The target is the protein component of ribonuclease P from Pseudomonadota, part of the enzyme that trims the 5′ end of precursor tRNA. The site spans a helix, the neighbouring strands and their loops, forming a hydrophobic patch bordered by basic side chains.

Target sequence: MNGVPDTQPRSRFPRHKRLLTASDYQRVFQQPQKSGGRALTVLARPSGWELARLGLAIPRKQIRRAVERNRVKRLIRESFRRHQDLLRGLDVVVIGRSELAKKNTQGVFECLENHWRRVSDRCRGRGTC

The starting design, a 92-residue minibinder: QDEDEDDGAYTVKPVKLKGIEVIAFSIASENGIEIYLFIFRERDGDEEIEVYPLVFEDDRAKDFTVSLDKDGKYVTVKFGNETKTIPVFDDQ

The predicted pose of the binder on its target:
């Protein structure tokens, strides 16, 4: 059962929820709200679209093993999926750092939730966006 | 200290050459200056994206430049007095 939008049942990560092109990412980088920590940095910008979109940047020099990169990507996508209402209308980029691969699953989810709330508040809050 | 908490990020115009597109931005932080290169290449209908975080010791410089060599094989970043060059996809 999904509380998802009308055109997208419970697809995990369809293309219209992804940042796909350099232009998509560059728009976020020009005027982002940022929440940074030791494990990751989240950048976000209102897009004018109704749905949230996610771009992932998991540098190979920071997380060298492919299995670890795939794990953190999966966890980030899962957390993004669970927070659609909070992130609605935002283009979001997540940049992974080496400490992210060292966190257990609960730690990753807690870290992401804190960052989602912070960037969403800044994009919708008192002086941002 | 509102200025210490601004989310200042600098970006440069994208650089395109030979089917390679490079975008970059810097983040000023307590740990210095981090510049993230996002390198895009279209290949058989798929987008390939590589991300390269670069750390620079000169924290007094504010701007950086990005260039591709004429063959599209290397990206060069200049920040202050520092220069770093990385290969584009060819080292994989």
């Amino acid at each position: 059962m999904n509380g998802v939008p009308d055109t997208q049942p419970r697809s995990r990560f369809p293309r219209h929820k992804r940042l796909l092109t350099a232009s998509d990412y560059q728009r976020v980088f020009q005027q982002p709200q940022k929440s940074g920590g030791r494990a990751l940095t989240v950048l976000a910008r209102p897009s004018g679209w109704e749905l949230a979109r996610l771009g992932l940047a998991i540098p190979r020099k920071q997380i060298r093993r492919a299995v670890e990169r795939n794990r953190v990507k999966r966890l980030i996508r899962e957390s993004f999926r669970r927070h659609q209402d909070l992130l609605r209308g935002l283009d979001v980029v997540v940049i992974g750092r080496s400490e992210l691969a060292k966190k257990n699953t609960q730690g990753v989810f807690e870290c992401l939730e804190n960052h989602w709330r912070r960037v969403s508040d800044r994009c919708r809050g008192r002086g941002t966006c | 200290q509102d200025e210490d908490e601004d989310d200042g990020a600098y970006t440069v115009k994208p650089v395109k050459l030979k089917g390679i597109e490079v975008i970059a931005f810097s983040i000023a932080s307590e740990n210095g200056i981090e510049i993230y290169l996002f390198i895009f290449r279209e290949r058989d209908g798929d987008e390939e994206i590589e991300v390269y975080p670069l750390v620079f010791e000169d924290d007094r410089a504010k701007d950086f430049t990005v260039s591709l060599d004429k063959d599209g094989k290397y990206v060069t970043v200049k920040f202050g007095n520092e220069t770093k060059t990385i290969p584009v996809f060819d080292d994989q």

At the outset, binder I23, F25, F38 and F40 lie across the region of target A22, Y25 and F29. Binder V51 and P53 meet target P59, while binder E34 and E50 pair with target R97 and R60, respectively. None of these binders has been made or assayed; structures and outcomes alike are computed.

Each mutant is built on the current lead, the best design so far. Mutation positions always refer to the binder.

## Positions 5 and 38

Would E to D at position 5, with F to N at position 38, be a gain or a loss for binding?

Prediction: A large loss.

Binder F38 rests against target Y25, F29 and A57, whereas E5 only grazes target R122. The mutant cannot be placed reliably on the target. A small polar amide probably cannot replace the ring on this hydrophobic surface, though the two mutations are not separated. The starting design stays.

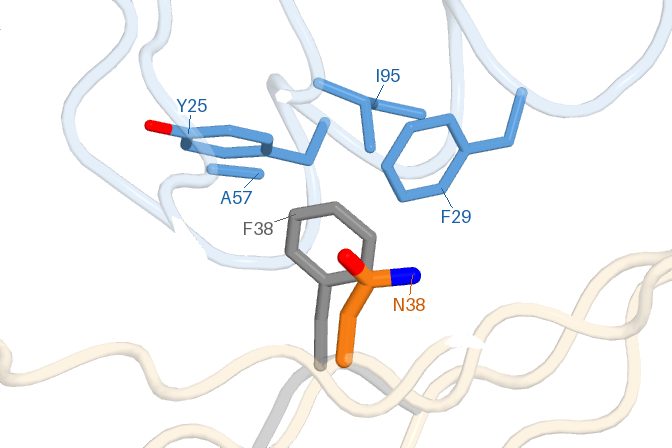
F to N at position 38, with the old side chain gray, the new one orange, and target Y25, F29, A57 and I95 blue. Each close-up shows one of several predicted models, with close polar atoms joined by dashes; the description keeps to bonds found in a majority of the models.

## Positions 49 and 55

Compared with the current lead, does binding improve with I to M at position 49 and V to T at position 55?

Prediction: Yes, it improves, and both mutations are kept.

Binder M49 retains isoleucine's contact with target Y25 and also reaches A57, while binder V51 picks up target I58. Position 55 makes no lasting contact in either form. Methionine's longer, flexible chain is the likelier explanation.

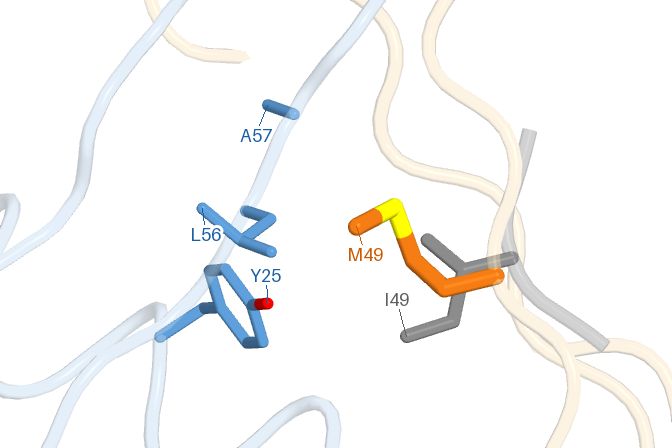
I to M at position 49, beside target Y25, L56 and A57.

## Positions 4 and 29

Does D to E at position 4, with S to F at position 29, improve binding, or is it a liability?

Prediction: It improves binding, and both mutations carry forward.

Neither position holds a steady contact before or after. Elsewhere, binder I27 gains target T41, and binder V51 lets go of target I58. These contacts do not explain the improvement.

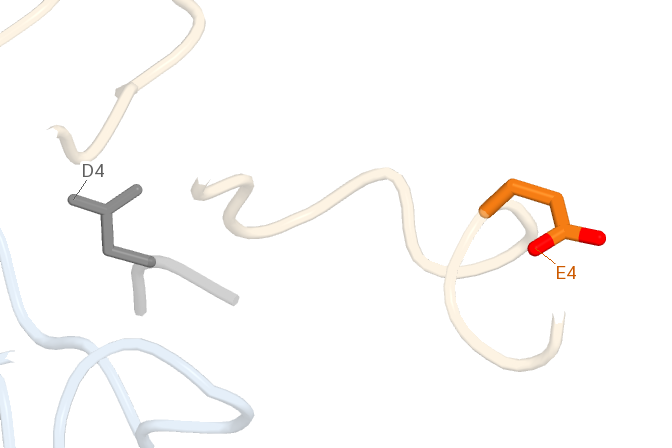
D to E at position 4, with the old binder overlaid on the new pose and no target residue near enough to draw.

## Positions 7 and 25

We need a binder at least as good as the current lead. Does D to V at position 7, with F to V at position 25, clear that bar?

Prediction: Yes, it surpasses it and becomes the current lead.

Binder V7 settles against target K34, where aspartate had no stable partner. Binder F25 touched target F29, P32, K34 and L43; the smaller valine keeps only F29.

The binder also shifts. Its E4 meets target R118, and its E5 forms a backbone hydrogen bond with target G36 and a salt bridge with R97. In exchange, binder I23, I27 and Y36 lose their links to target Y25, T41 and R97, respectively. The shift may pay off by engaging the acidic N-terminal tail, but neither mutation can take sole credit.

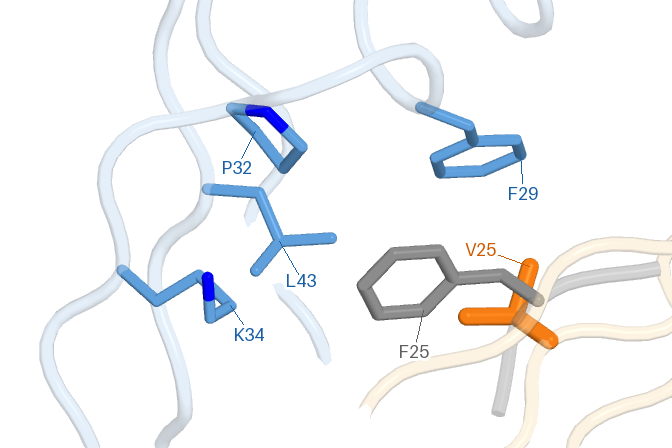
F to V at position 25, with target F29, P32, K34 and L43.

## Positions 3 and 40

Would E to D at position 3, with F to I at position 40, be a gain or a loss?

Prediction: A large loss, so neither is kept.

Binder D3 drops glutamate's contact with target R38. Binder I40 still meets target A22 and Y25 but no longer T21. The pose moves, and despite new contacts elsewhere, binder E5 loses its bonds to target G36 and R97. Branched isoleucine may seat the target helix less well than a broad, flat ring.

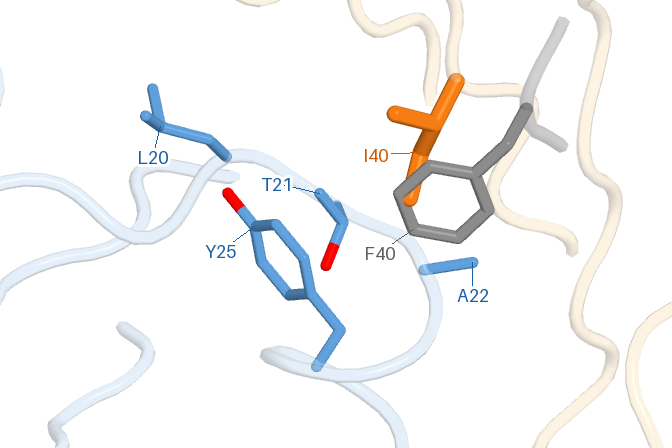
F to I at position 40, near target L20, T21, A22 and Y25.

## Positions 3 and 10

Does the mutant with E to L at position 3 and Y to I at position 10 bind better than the current lead?

Prediction: No, binding is on a par, and the current lead stands.

Binder L3 only brushes the target loop where E3 leaned on R38. Binder I10 gives up tyrosine's hydrogen bond to the backbone of target F29, but still touches F29, P32 and K34 and adds L43. That packing, with new hydrogen bonds from the binder's backbone to target K34, may offset the losses.

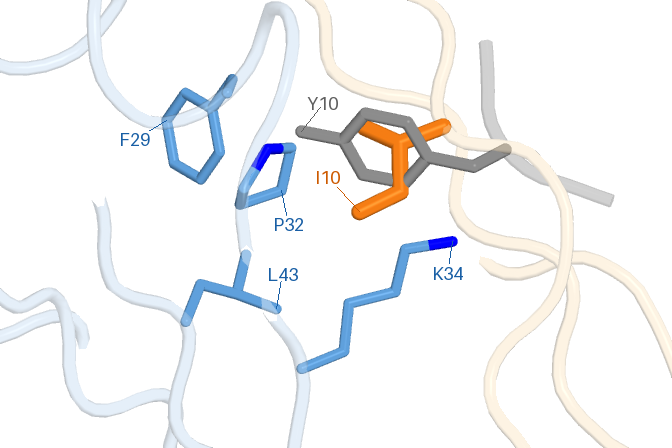
Y to I at position 10, among target F29, P32, K34 and L43.

## Positions 1 and 5

Is Q to N at position 1, with E to W at position 5, an improvement or a liability?

Prediction: Neither; the pair is neutral and is not adopted.

Position 1 loses its backbone hydrogen bond to target K103. Binder W5 trades the salt bridge with target R97 for packing along G36, G37, R38 and R97, and binder Y36 regains its hydrogen bond to that R97. The bond to target G36 survives, as a link between backbones can when a side chain changes.

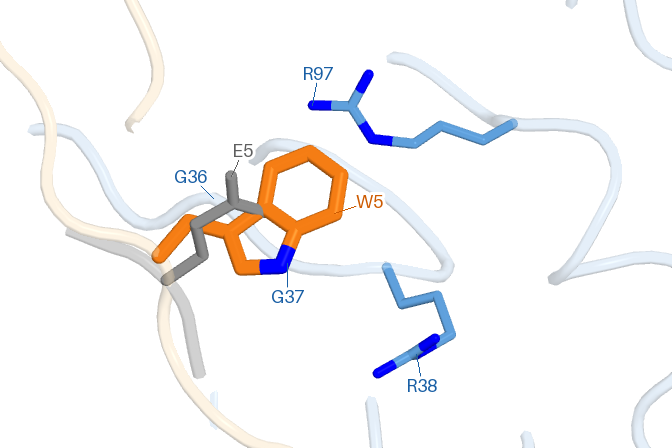
E to W at position 5, alongside target G36, G37, R38 and R97.

## Positions 5 and 10

Does E to L at position 5, with Y to F at position 10, at least equal the current lead?

Prediction: Yes, it matches it, without replacing it.

Binder L5 loses the salt bridge to target R97 but keeps the backbone bond and lies along target G36 to R38. Lacking a hydroxyl, binder F10 loses the hydrogen bond to target F29, while extending its packing to L43. Both polar side-chain interactions appear replaceable by nonpolar contact.

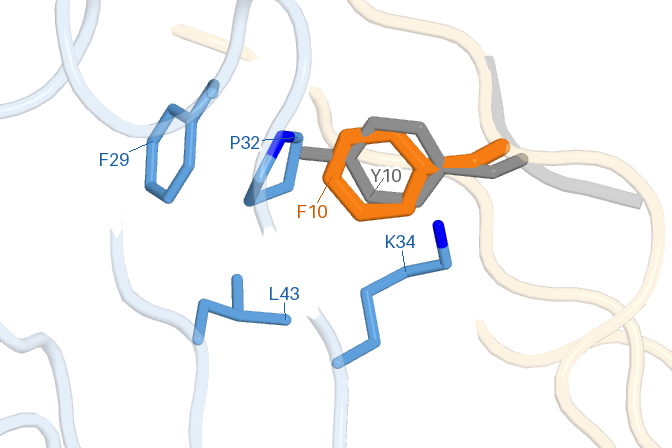
Y to F at position 10, with target F29, P32, K34 and L43.

## Positions 38 and 51

Would F to Y at position 38, with V to L at position 51, be a gain or a loss?

Prediction: A large loss, and both are discarded.

In the current lead, binder F38 sits among target Y25, F29, A57 and I95, and binder V51 touches target A57 and P59. No dependable bound arrangement emerges for the mutant. Burying a hydroxyl could be costly, leucine could crowd its neighbours, or both.

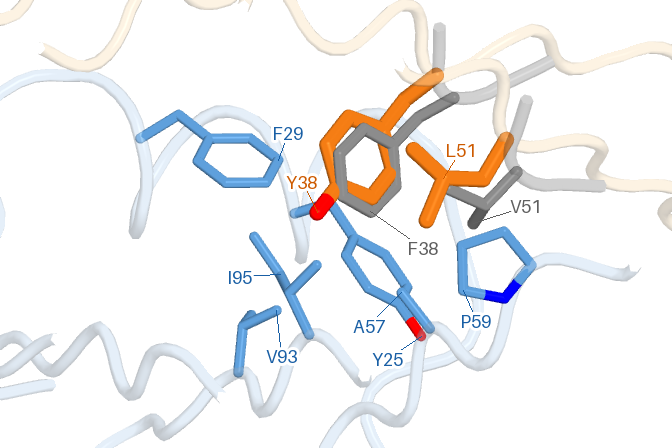
F to Y at position 38 and V to L at position 51, amid target Y25, F29, A57, P59, V93 and I95.

## Positions 23 and 53

Does binding improve with I to V at position 23 and P to L at position 53?

Prediction: No, it declines, and the current lead remains.

The shorter binder V23 keeps target A22 but loses Q26 and F29. Binder L53 stays on target P59 and exchanges K61 for Q62. Binder Y36 gains target P59, while binder F38 loses target I95. Thinner packing on the central patch is a plausible cause, though we cannot assign it to one mutation.

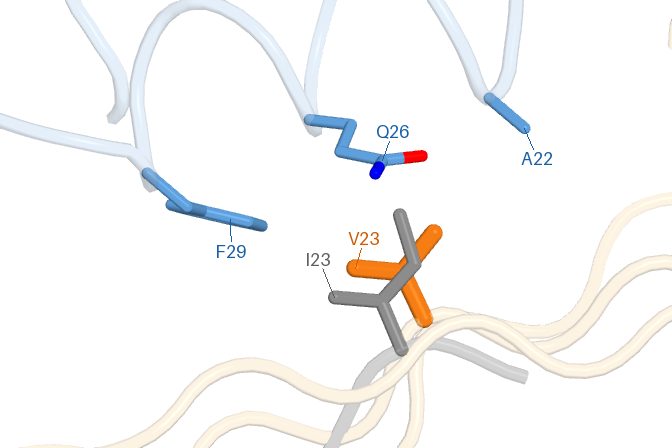
I to V at position 23, facing target A22, Q26 and F29.

## Positions 38 and 50

Does F to L at position 38, with E to K at position 50, help binding, or is it a liability?

Prediction: It is a severe liability and goes no further.

Binder L38 reaches target Y25 and F29 but no longer A57 or I95. Binder K50 replaces a salt bridge to target R60 with a positive charge close to that arginine. Incomplete packing and repulsion may both contribute.

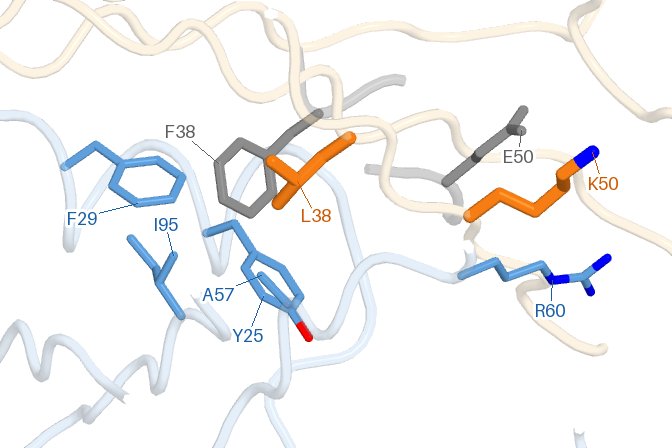
F to L at position 38 and E to K at position 50, with target Y25, F29, A57, R60 and I95.

## Positions 4 and 40

Does E to D at position 4, with F to L at position 40, meet the bar set by the current lead?

Prediction: No, it falls far short and is dropped.

Binder D4 keeps its charge but loses glutamate's salt bridges to target R118 and R122. Binder L40 holds target T21 while releasing A22 and Y25, and binder F38 also slips off that tyrosine. A new salt bridge from binder E48 to target K73 does not rescue it. Reach and shape seem to matter even when charge and hydrophobicity are conserved.

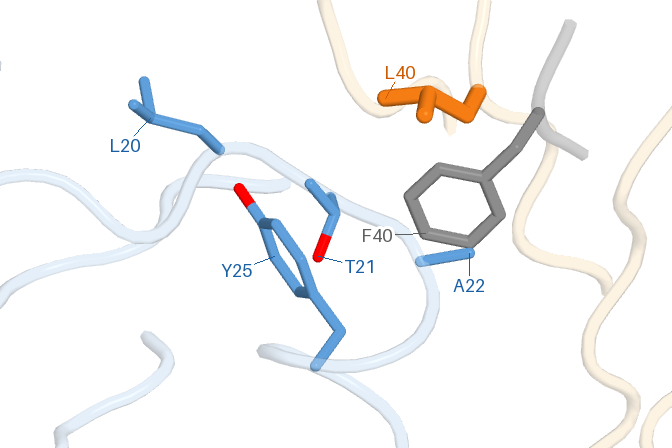
F to L at position 40, beside target L20, T21, A22 and Y25.

## Positions 2 and 29

Is binding better after D to H at position 2 and F to H at position 29?

Prediction: No, it is about level, so neither carries forward.

Binder D2 hydrogen-bonds to target H115 and the backbone of R38, A39 and L40; histidine holds none of these. Binder H29 keeps phenylalanine's contact with target R97 and adds a hydrogen bond to it. Either the changes offset each other, or the tip of the tail contributes little.

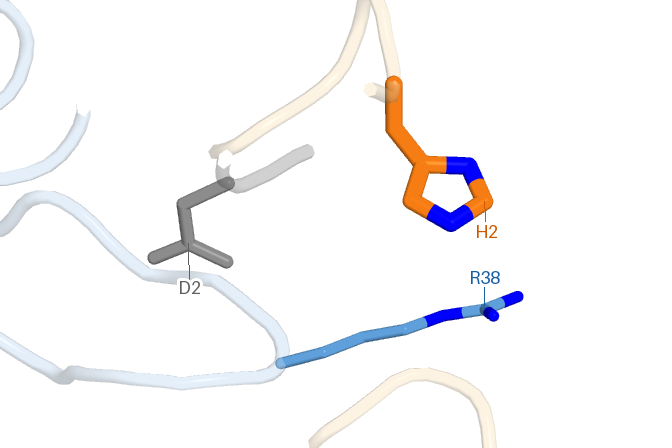
D to H at position 2 near target R38, with the old binder overlaid on the new pose.

## Positions 3 and 53

Does E to P at position 3, with P to L at position 53, improve on the current lead?

Prediction: No, binding is comparable, and the current lead holds.

Binder P3 leaves target R38 and merely skims G36 and G37. Binder L53 keeps target P59 and K61 and adds Q62. Binder F38 again loses target I95, and binder E50 loses its salt bridge to target R60. Leucine at 53 thus appears tolerable here, so the earlier decline may reflect its pairing with binder V23.

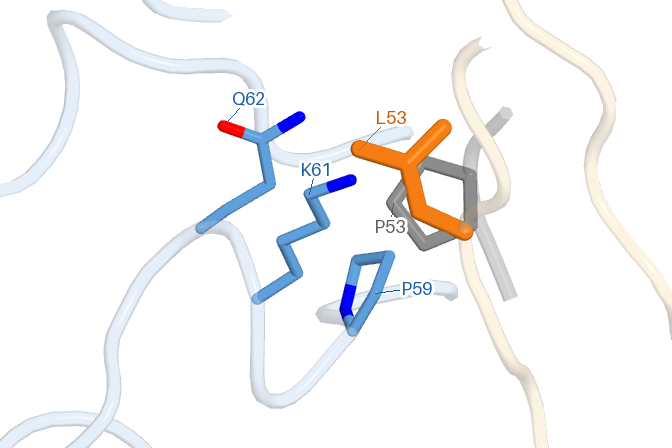
P to L at position 53, against target P59, K61 and Q62.

## Positions 5 and 29

Is E to Y at position 5, with F to H at position 29, a help or a liability?

Prediction: Neither; it is neutral and is set aside.

Binder Y5 preserves the backbone bond to target G36, lies over G36 and G37, and meets R97 with a hydrogen bond in place of the salt bridge. Binder H29 still touches target R97. Binder E4 moves from target R122 to N114 and H115. Once more, position 5 seems to accept a larger, uncharged side chain.

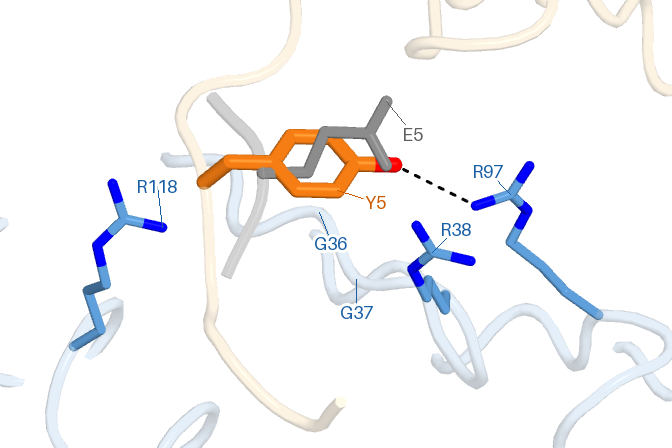
E to Y at position 5, with target G36, G37, R38, R97 and R118.

## Positions 8, 23, 63 and 87

Take G to E at position 8, I to V at position 23, D to H at position 63 and P to K at position 87. Is this mutant at least as good as the current lead?

Prediction: Yes, it surpasses it, and all four are kept.

This time binder V23 retains target A22, Q26 and F29. Binder E8 comes lightly against target K34, while positions 63 and 87 have no lasting contact before or after. Binder D6 takes over the salt bridge to target R122 from binder E4, which gains target N114 and H115. The salt bridge from binder E5 and the hydrogen bond from binder Y10 disappear. The rearranged tail may help, but the contacts single out no mutation.

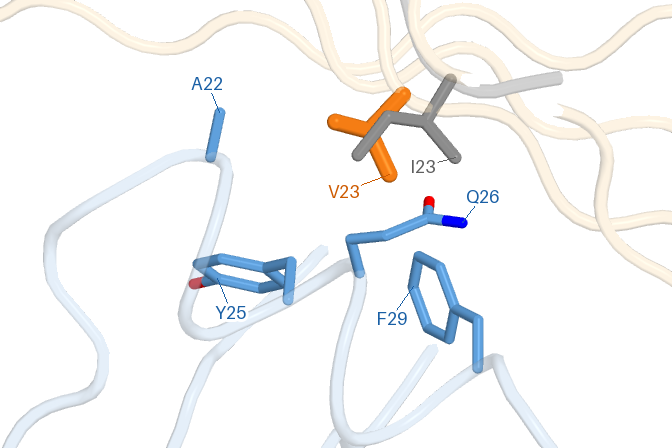
I to V at position 23, beside target A22, Y25, Q26 and F29.

## What this target wants

That last mutant is the best overall, predicted to bind far better than the start, with a confidently modelled interface.

Its sequence: QDEEEDVEAYTVKPVKLKGIEVVAVSIAFENGIEIYLFIFRERDGDEEMEVYPLTFEDDRAKHFTVSLDKDGKYVTVKFGNETKTIKVFDDQ

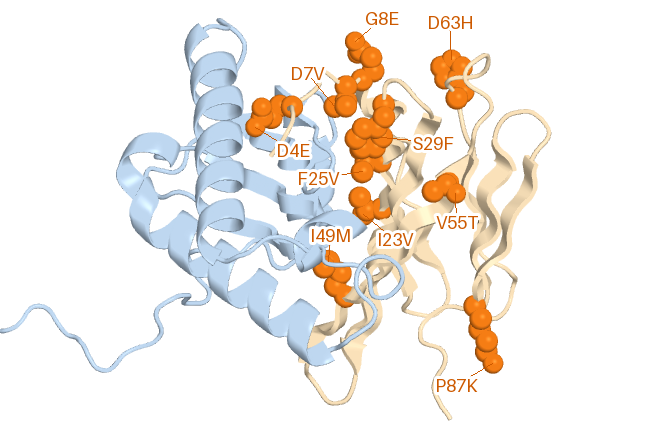
The whole final complex, with the target pale blue, the binder pale orange, and side chains that differ from the start as orange spheres.

The predictions favor phenylalanine at binder positions 38 and 40, one spanning target Y25, F29, A57, V93 and I95, the other covering target T21, A22 and Y25. Every mutant replacing either ring fares far worse, although each also carries a second mutation. Around them, the favored binder has hydrophobic side chains in M49, V51, V25 and V7, with valine acceptable at 23 when it stays against the target helix.

At the basic rim, the predictions favor acidic partners: binder E4 and D6 near target R118 and R122, and binder E34 at target R97. Binder position 5 bonds through its backbone and tolerates several larger or less polar side chains, while position 10 accepts tyrosine, phenylalanine or isoleucine. The predictions argue against polar groups at 38, aliphatic substitutes at 38 or 40 and, more tentatively, a shorter acid at 4 or a positive charge at 50 facing target R60.